The target is the YubB ferredoxin-like domain-containing protein from Bacteroidales.

Target sequence: MPNWCNTALVFEGDKQEIKTLYQTMKKLERRKTPLVANDFGSNWLGCLVEALGGQWKETYCRGTWYSLKCHGNTLRIETETAWDPCIETYDFICKVFPSLTYYYRSEEPMMAEYLTNDGDGRYFKERYIADMNVPDGEFIVEYFNRIEEALQWIAEISGCNIESEADVEALNEQWHTGDNEGYCYLHHYRVV

Starting minibinder sequence: GKLTLEELIEKVREKAKEFGYDDPDDYEDIAQIALAVFSEDLGLDYETKREIKIELQMSEDFWEKVAYMAENGYSLEEIIKFILKKLEELEKQ

Nothing here was measured in an experiment: all structures and binding effects are computational predictions.

Does Glu60→Asn, in the binder's fourth helix, bring about stronger predicted binding than the starting design has? No, the two are about level. Glu60 only grazes the target's Trp56, and Asn60 makes no lasting contact, so its charge seems to matter little. The starting design remains the current lead.

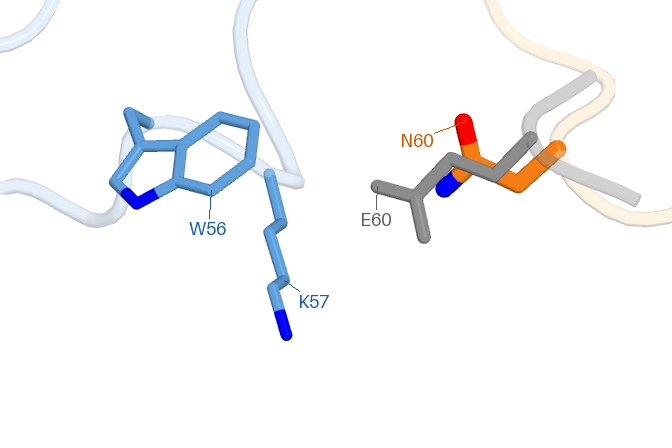
Glu60→Asn beside the target's Trp56 and Lys57, with the old side chain gray, the new one orange and target residues blue. Throughout, dashed lines are the polar contacts of just the one model drawn; a bond that most other predictions lack is treated as absent in the text.

Should a mutant with Glu28→Lys in the second helix and Arg50→Tyr and Gln57→Leu in the third be considered a downgrade? Yes, a large one is predicted, and no reliable bound structure emerges. In the current lead, Glu28 forms a salt bridge with the target's Arg62, Arg50 pairs with its Asp84 and Glu88, and Gln57 hydrogen-bonds to its Tyr60, Arg62 and Ala82 backbone. Reversing a charge, removing another and losing a polar amide could each hurt, but their effects cannot be separated.

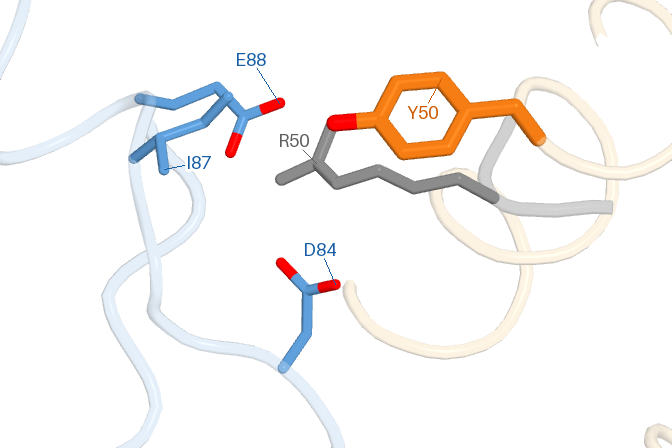
Arg50→Tyr, overlaid on the earlier pose, near the target's Asp84, Ile87 and Glu88.

Does Arg50→Lys alone favour predicted binding or disfavour it? It disfavours it heavily, leaving the binder's placement uncertain. Besides its salt bridges, Arg50 rests against the target's Asp84 and Ile87. Lysine keeps the charge, so arginine's longer reach and flat guanidinium group probably matter too.

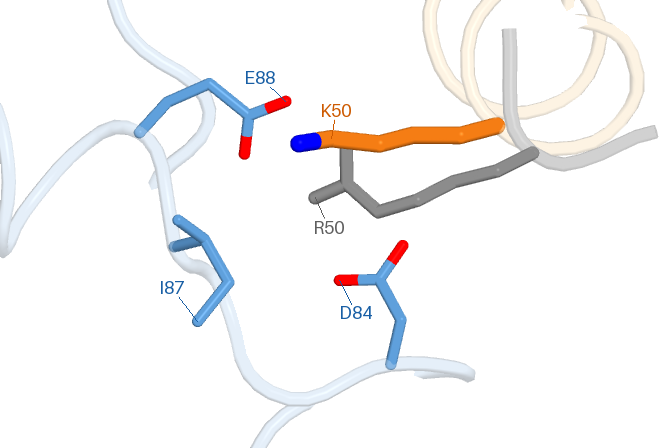
Arg50→Lys near the target's Asp84, Ile87 and Glu88.

Is Phe19→Leu, in the first helix, expected to strengthen the binder's hold? No, predicted binding gets weaker, and Phe19 stays. Its ring lies against the target's Met110. Leucine is also hydrophobic, though smaller, and without a dependable model of this complex the cause remains unclear.

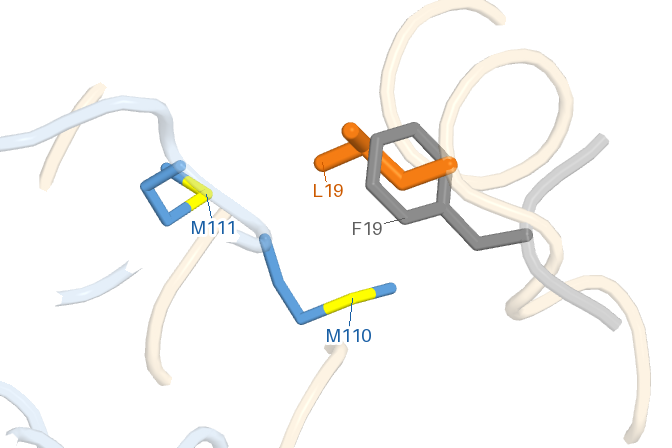
Phe19→Leu beside the target's Met110 and Met111.

Does Asp29→Asn, in the second helix, yield stronger predicted binding than the current lead's? Yes, and this mutant takes over. Asp29 touches the target's Pro2 and hydrogen-bonds to its Asn3 backbone. Asn29 bonds instead to the backbone of the target's Met1, which the binder's Glu28 now also contacts. A neutral amide can both donate and accept hydrogen bonds, which may suit the exposed backbone at this end of the chain.

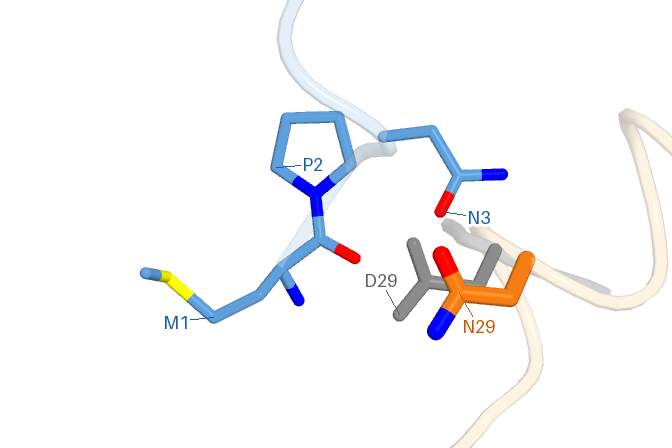
Asp29→Asn beside the target's Met1, Pro2 and Asn3.

Is combining Arg50→Leu, Lys53→Tyr and Ile54→Met, all in the third helix, a step down? Yes, a steep one by prediction, with no trustworthy pose. In the current lead, Lys53 lies against the target's Trp83 and forms salt bridges with its Asp84 and Glu113, while Ile54 touches its Tyr60 and Asp84. Losing the charges of Arg50 and Lys53 plausibly leaves this acidic patch without partners, though no single substitution can be blamed.

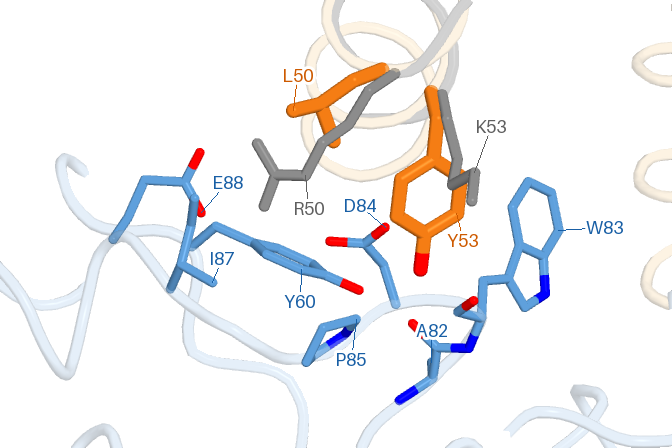
Lys53→Tyr and Arg50→Leu, overlaid on the earlier pose, near the target's Trp83, Asp84, Ile87 and Glu88.

Do Glu28→Lys, Gln32→Glu and Arg50→Leu together help or hinder modelled binding? They hinder it greatly, and the complex cannot be predicted with confidence. Gln32, in the second helix, hydrogen-bonds to the target's Asn3 and nestles against its Trp83 and Met111. Glutamate would bring a negative charge near the target's Glu108, while the other substitutions remove the partners of its Arg62, Asp84 and Glu88. Any of these may contribute.

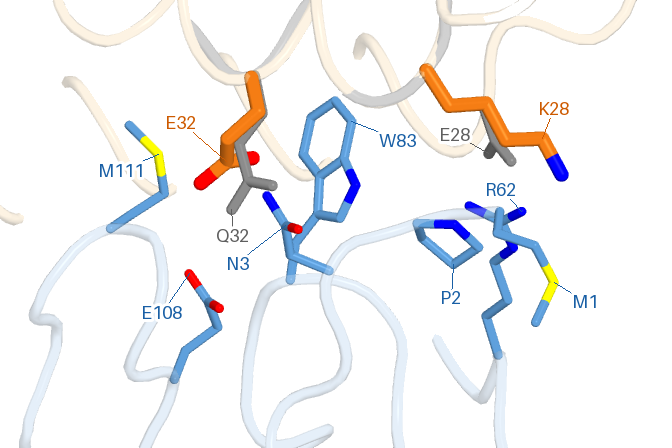
Gln32→Glu and Glu28→Lys, overlaid on the earlier pose, near the target's Asn3, Arg62, Trp83, Glu108 and Met111.

Does Gln57→Pro tighten the binder's predicted grip? No, it loosens it drastically, and no convincing pose is found. Gln57 fits among the target's Tyr60, Ala82 and Trp83 and hydrogen-bonds to its Tyr60, Arg62 and Ala82 backbone. Proline's side chain cannot make those bonds, and it may also distort the end of the third helix.

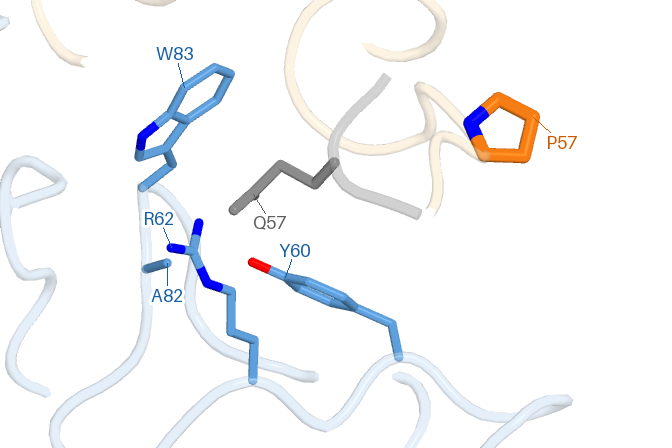
Gln57→Pro, overlaid on the earlier pose, among the target's Tyr60, Arg62, Ala82 and Trp83.

Does Gln32→His bring stronger computed binding? Yes, and it becomes the current lead, with Asn29 retained. Like glutamine, His32 hydrogen-bonds to the target's Asn3 and touches its Trp83 and Met111. The binder's Glu28 meanwhile trades the target's Met1 for Trp83. A flat, polar ring may fill the site better, but such similar contacts do not fully explain the gain.

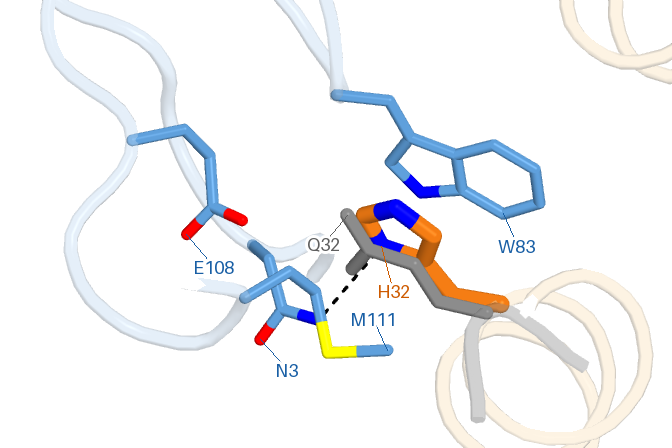
Gln32→His among the target's Asn3, Trp83, Glu108 and Met111.

Should Glu28→Val count as a downgrade? Yes, a severe one is predicted, with the binding pose left in doubt. Glu28 lies against the target's Pro2 and Trp83 and pairs with its Arg62. Valine cannot form that salt bridge, which suggests that this position needs an acid.

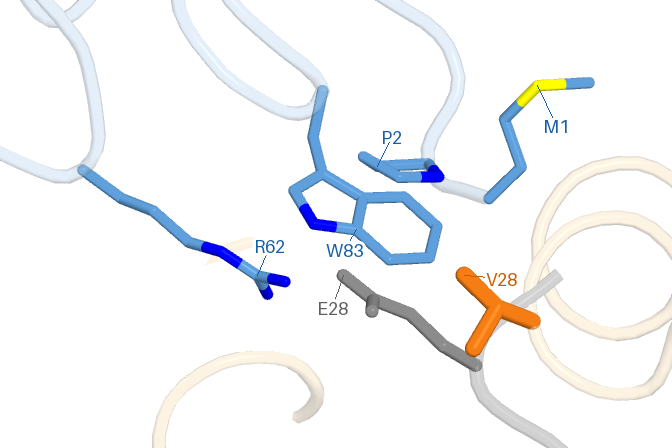
Glu28→Val near the target's Met1, Pro2, Arg62 and Trp83.

Do Phe19→Leu, Tyr21→Gln in the following loop and Leu35→Val in the second helix favour predicted binding or disfavour it? They favour it, and all are carried forward. Leu19 keeps the contact with the target's Met110. Gln21 hydrogen-bonds to its Asn3, which Tyr21 only brushes in the previous lead, and Val35 just reaches its Trp83, where Leu35 has no steady contact. The binder's His32 also picks up the target's Glu108, while its Arg50 and Ile54 lose packing against Asp84. The credit cannot be divided, but Phe19→Leu fares worse alone in the starting design, so its effect may depend on its surroundings.

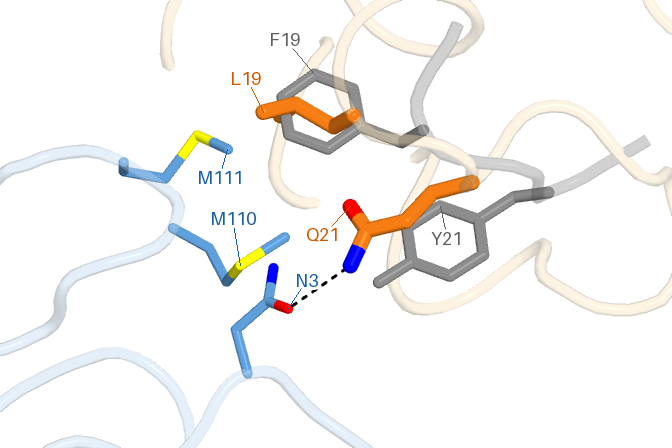
Tyr21→Gln and Phe19→Leu beside the target's Asn3, Met110 and Met111.

Are Ala36→His, in the second helix, and Ile54→Val expected to strengthen the hold? Yes, predicted binding improves, and both join the current lead. Ala36 scarcely reaches the target's Met111, whereas the larger His36 settles against its Met111 and Glu113. Val54 preserves isoleucine's contact with the target's Tyr60, which the binder's Met58 now touches too. Filling space at position 36 is a plausible cause, though neither substitution is tried alone.

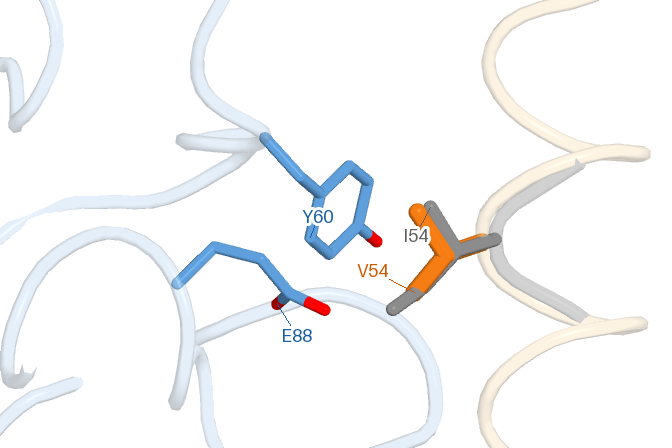
Ile54→Val near the target's Tyr60 and Glu88.

Does Lys53→Ile produce stronger predicted binding than the current lead's? No, it weakens, and Lys53 stays. Isoleucine still lies against the target's Trp83 but loses the salt bridges to its Asp84 and Glu113. Lysine seems to serve both needs, offering a hydrocarbon stem to the ring and a charged tip to the acids.

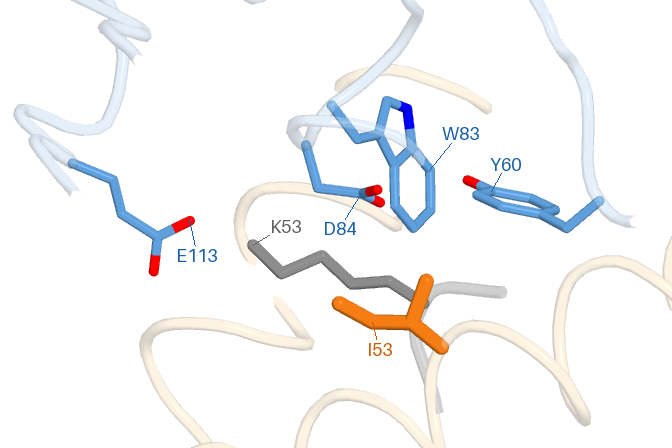
Lys53→Ile among the target's Tyr60, Trp83, Asp84 and Glu113.

Is Glu28→Asp a step down? No, it is a predicted upgrade and is kept. Asp28 retains glutamate's contact with the target's Pro2 and salt bridge with its Arg62, and adds a hydrogen bond to its Trp83. The binder's Asn29 and Arg50 also gain hydrogen bonds, to the target's Asn3 and Pro85 backbone respectively. The shorter side chain may place the same charge more suitably.

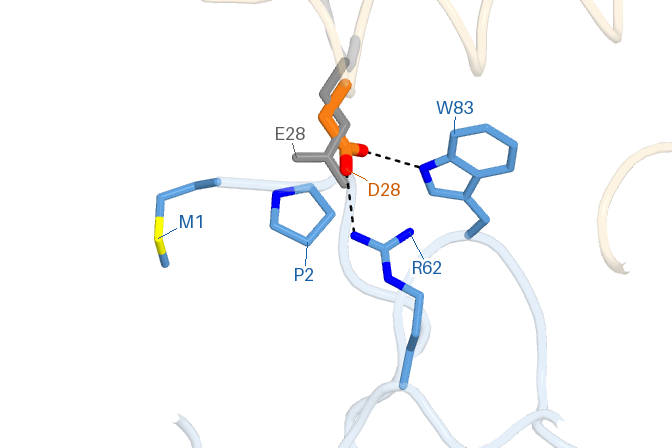
Glu28→Asp among the target's Met1, Pro2, Arg62 and Trp83.

Does Leu56→His, in the third helix, help or hinder computed binding? It hinders it badly, and the binder has no dependable placement. Leu56 presses against the target's Trp83, and a rigid, polar histidine probably makes a poor neighbour for that hydrophobic surface.

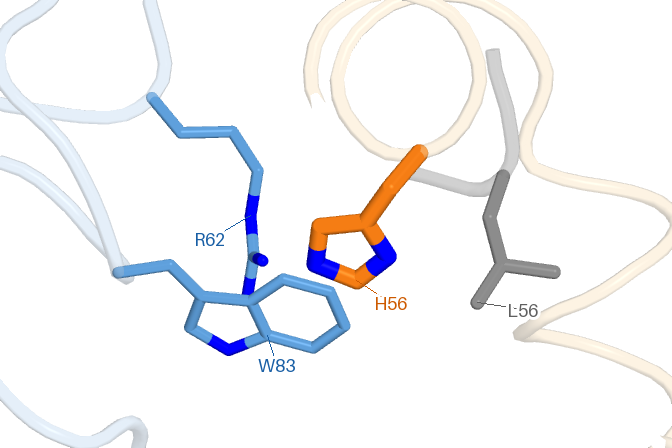
Leu56→His, overlaid on the earlier pose, near the target's Arg62 and Trp83.

Do Ala31→Phe in the second helix and Lys49→Arg and Lys53→Arg in the third strengthen the predicted hold? No, it gets much weaker, and the binder shifts. Ala31 sits against the target's Trp83, but Phe31 finds no stable contact. Arg49 keeps the salt bridge to the target's Glu113 while coming close to its like-charged Arg190. Arg53 still pairs with the target's Asp84 but swaps Glu113 for Glu88 and leaves Trp83. The binder's Asp28 also loses its hydrogen bond to that tryptophan. Crowding and repulsion are both possible causes.

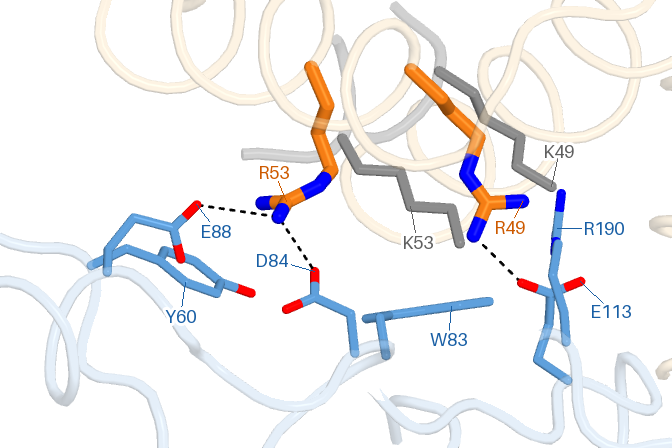
Lys53→Arg and Lys49→Arg near the target's Trp83, Asp84, Glu88, Glu113 and Arg190.

Does Val54→Asn bring about stronger predicted binding? No, it roughly matches the current lead, and Val54 stays. Asparagine gives up the packing against the target's Tyr60 for a hydrogen bond to its Glu88, apparently an even trade.

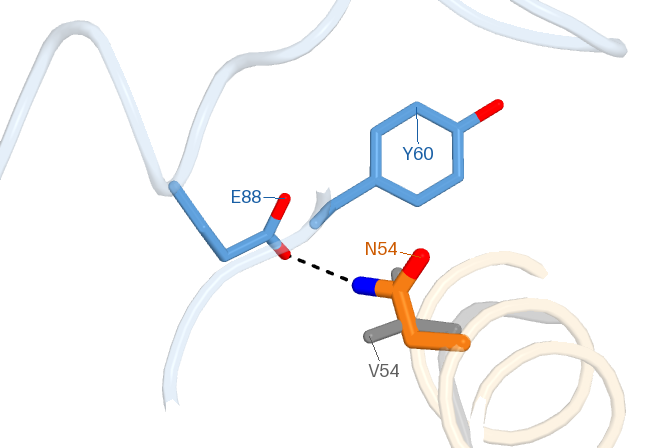
Val54→Asn near the target's Tyr60 and Glu88.

The best design overall carries Phe19→Leu, Tyr21→Gln, Glu28→Asp, Asp29→Asn, Gln32→His, Leu35→Val, Ala36→His and Ile54→Val. It is predicted to bind far better than the starting design, and its interface is modelled with confidence.

Final sequence: GKLTLEELIEKVREKAKELGQDDPDDYDNIAHIAVHVFSEDLGLDYETKREIKVELQMSEDFWEKVAYMAENGYSLEEIIKFILKKLEELEKQ

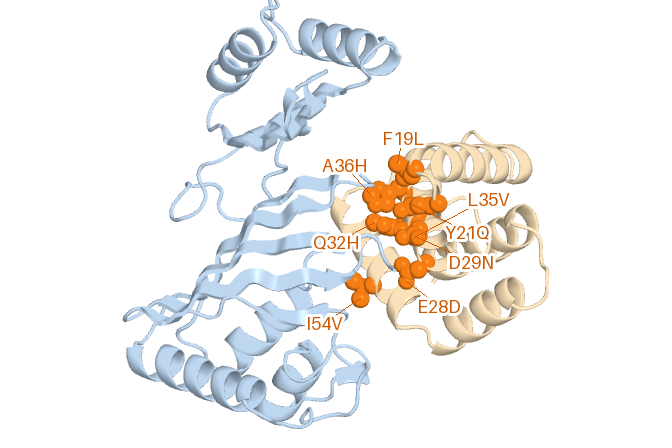
The final complex, with the target pale blue, the binder pale orange and the side chains that differ from the start as orange spheres.

The predictions favour a binder whose second and third helices enclose the target's Trp83, using Ala31, His32, Lys53 and Leu56, with help from Trp63 in the fourth helix. Around that core, they favour complementary charges: an acid at 28, preferably aspartate, for the target's Arg62, arginine at 50 for its Glu88, and lysines at 49 and 53 for the patch formed by its Glu113 and Asp84.

Neutral hydrogen-bonding side chains suit positions 21, 29 and 32, by the target's N-terminus, and position 57, by its Tyr60 and Arg62. The binder's Leu19 and His36 cover the target's Met110 and Met111, although their individual benefits are unproven. Positions 54 and 60 tolerate asparagine.

The predictions argue against removing the charge at 28 or 53, replacing Arg50 even with lysine, and placing histidine at 56 or proline at 57. Enlarging positions 31, 49 and 53 together is also disfavoured.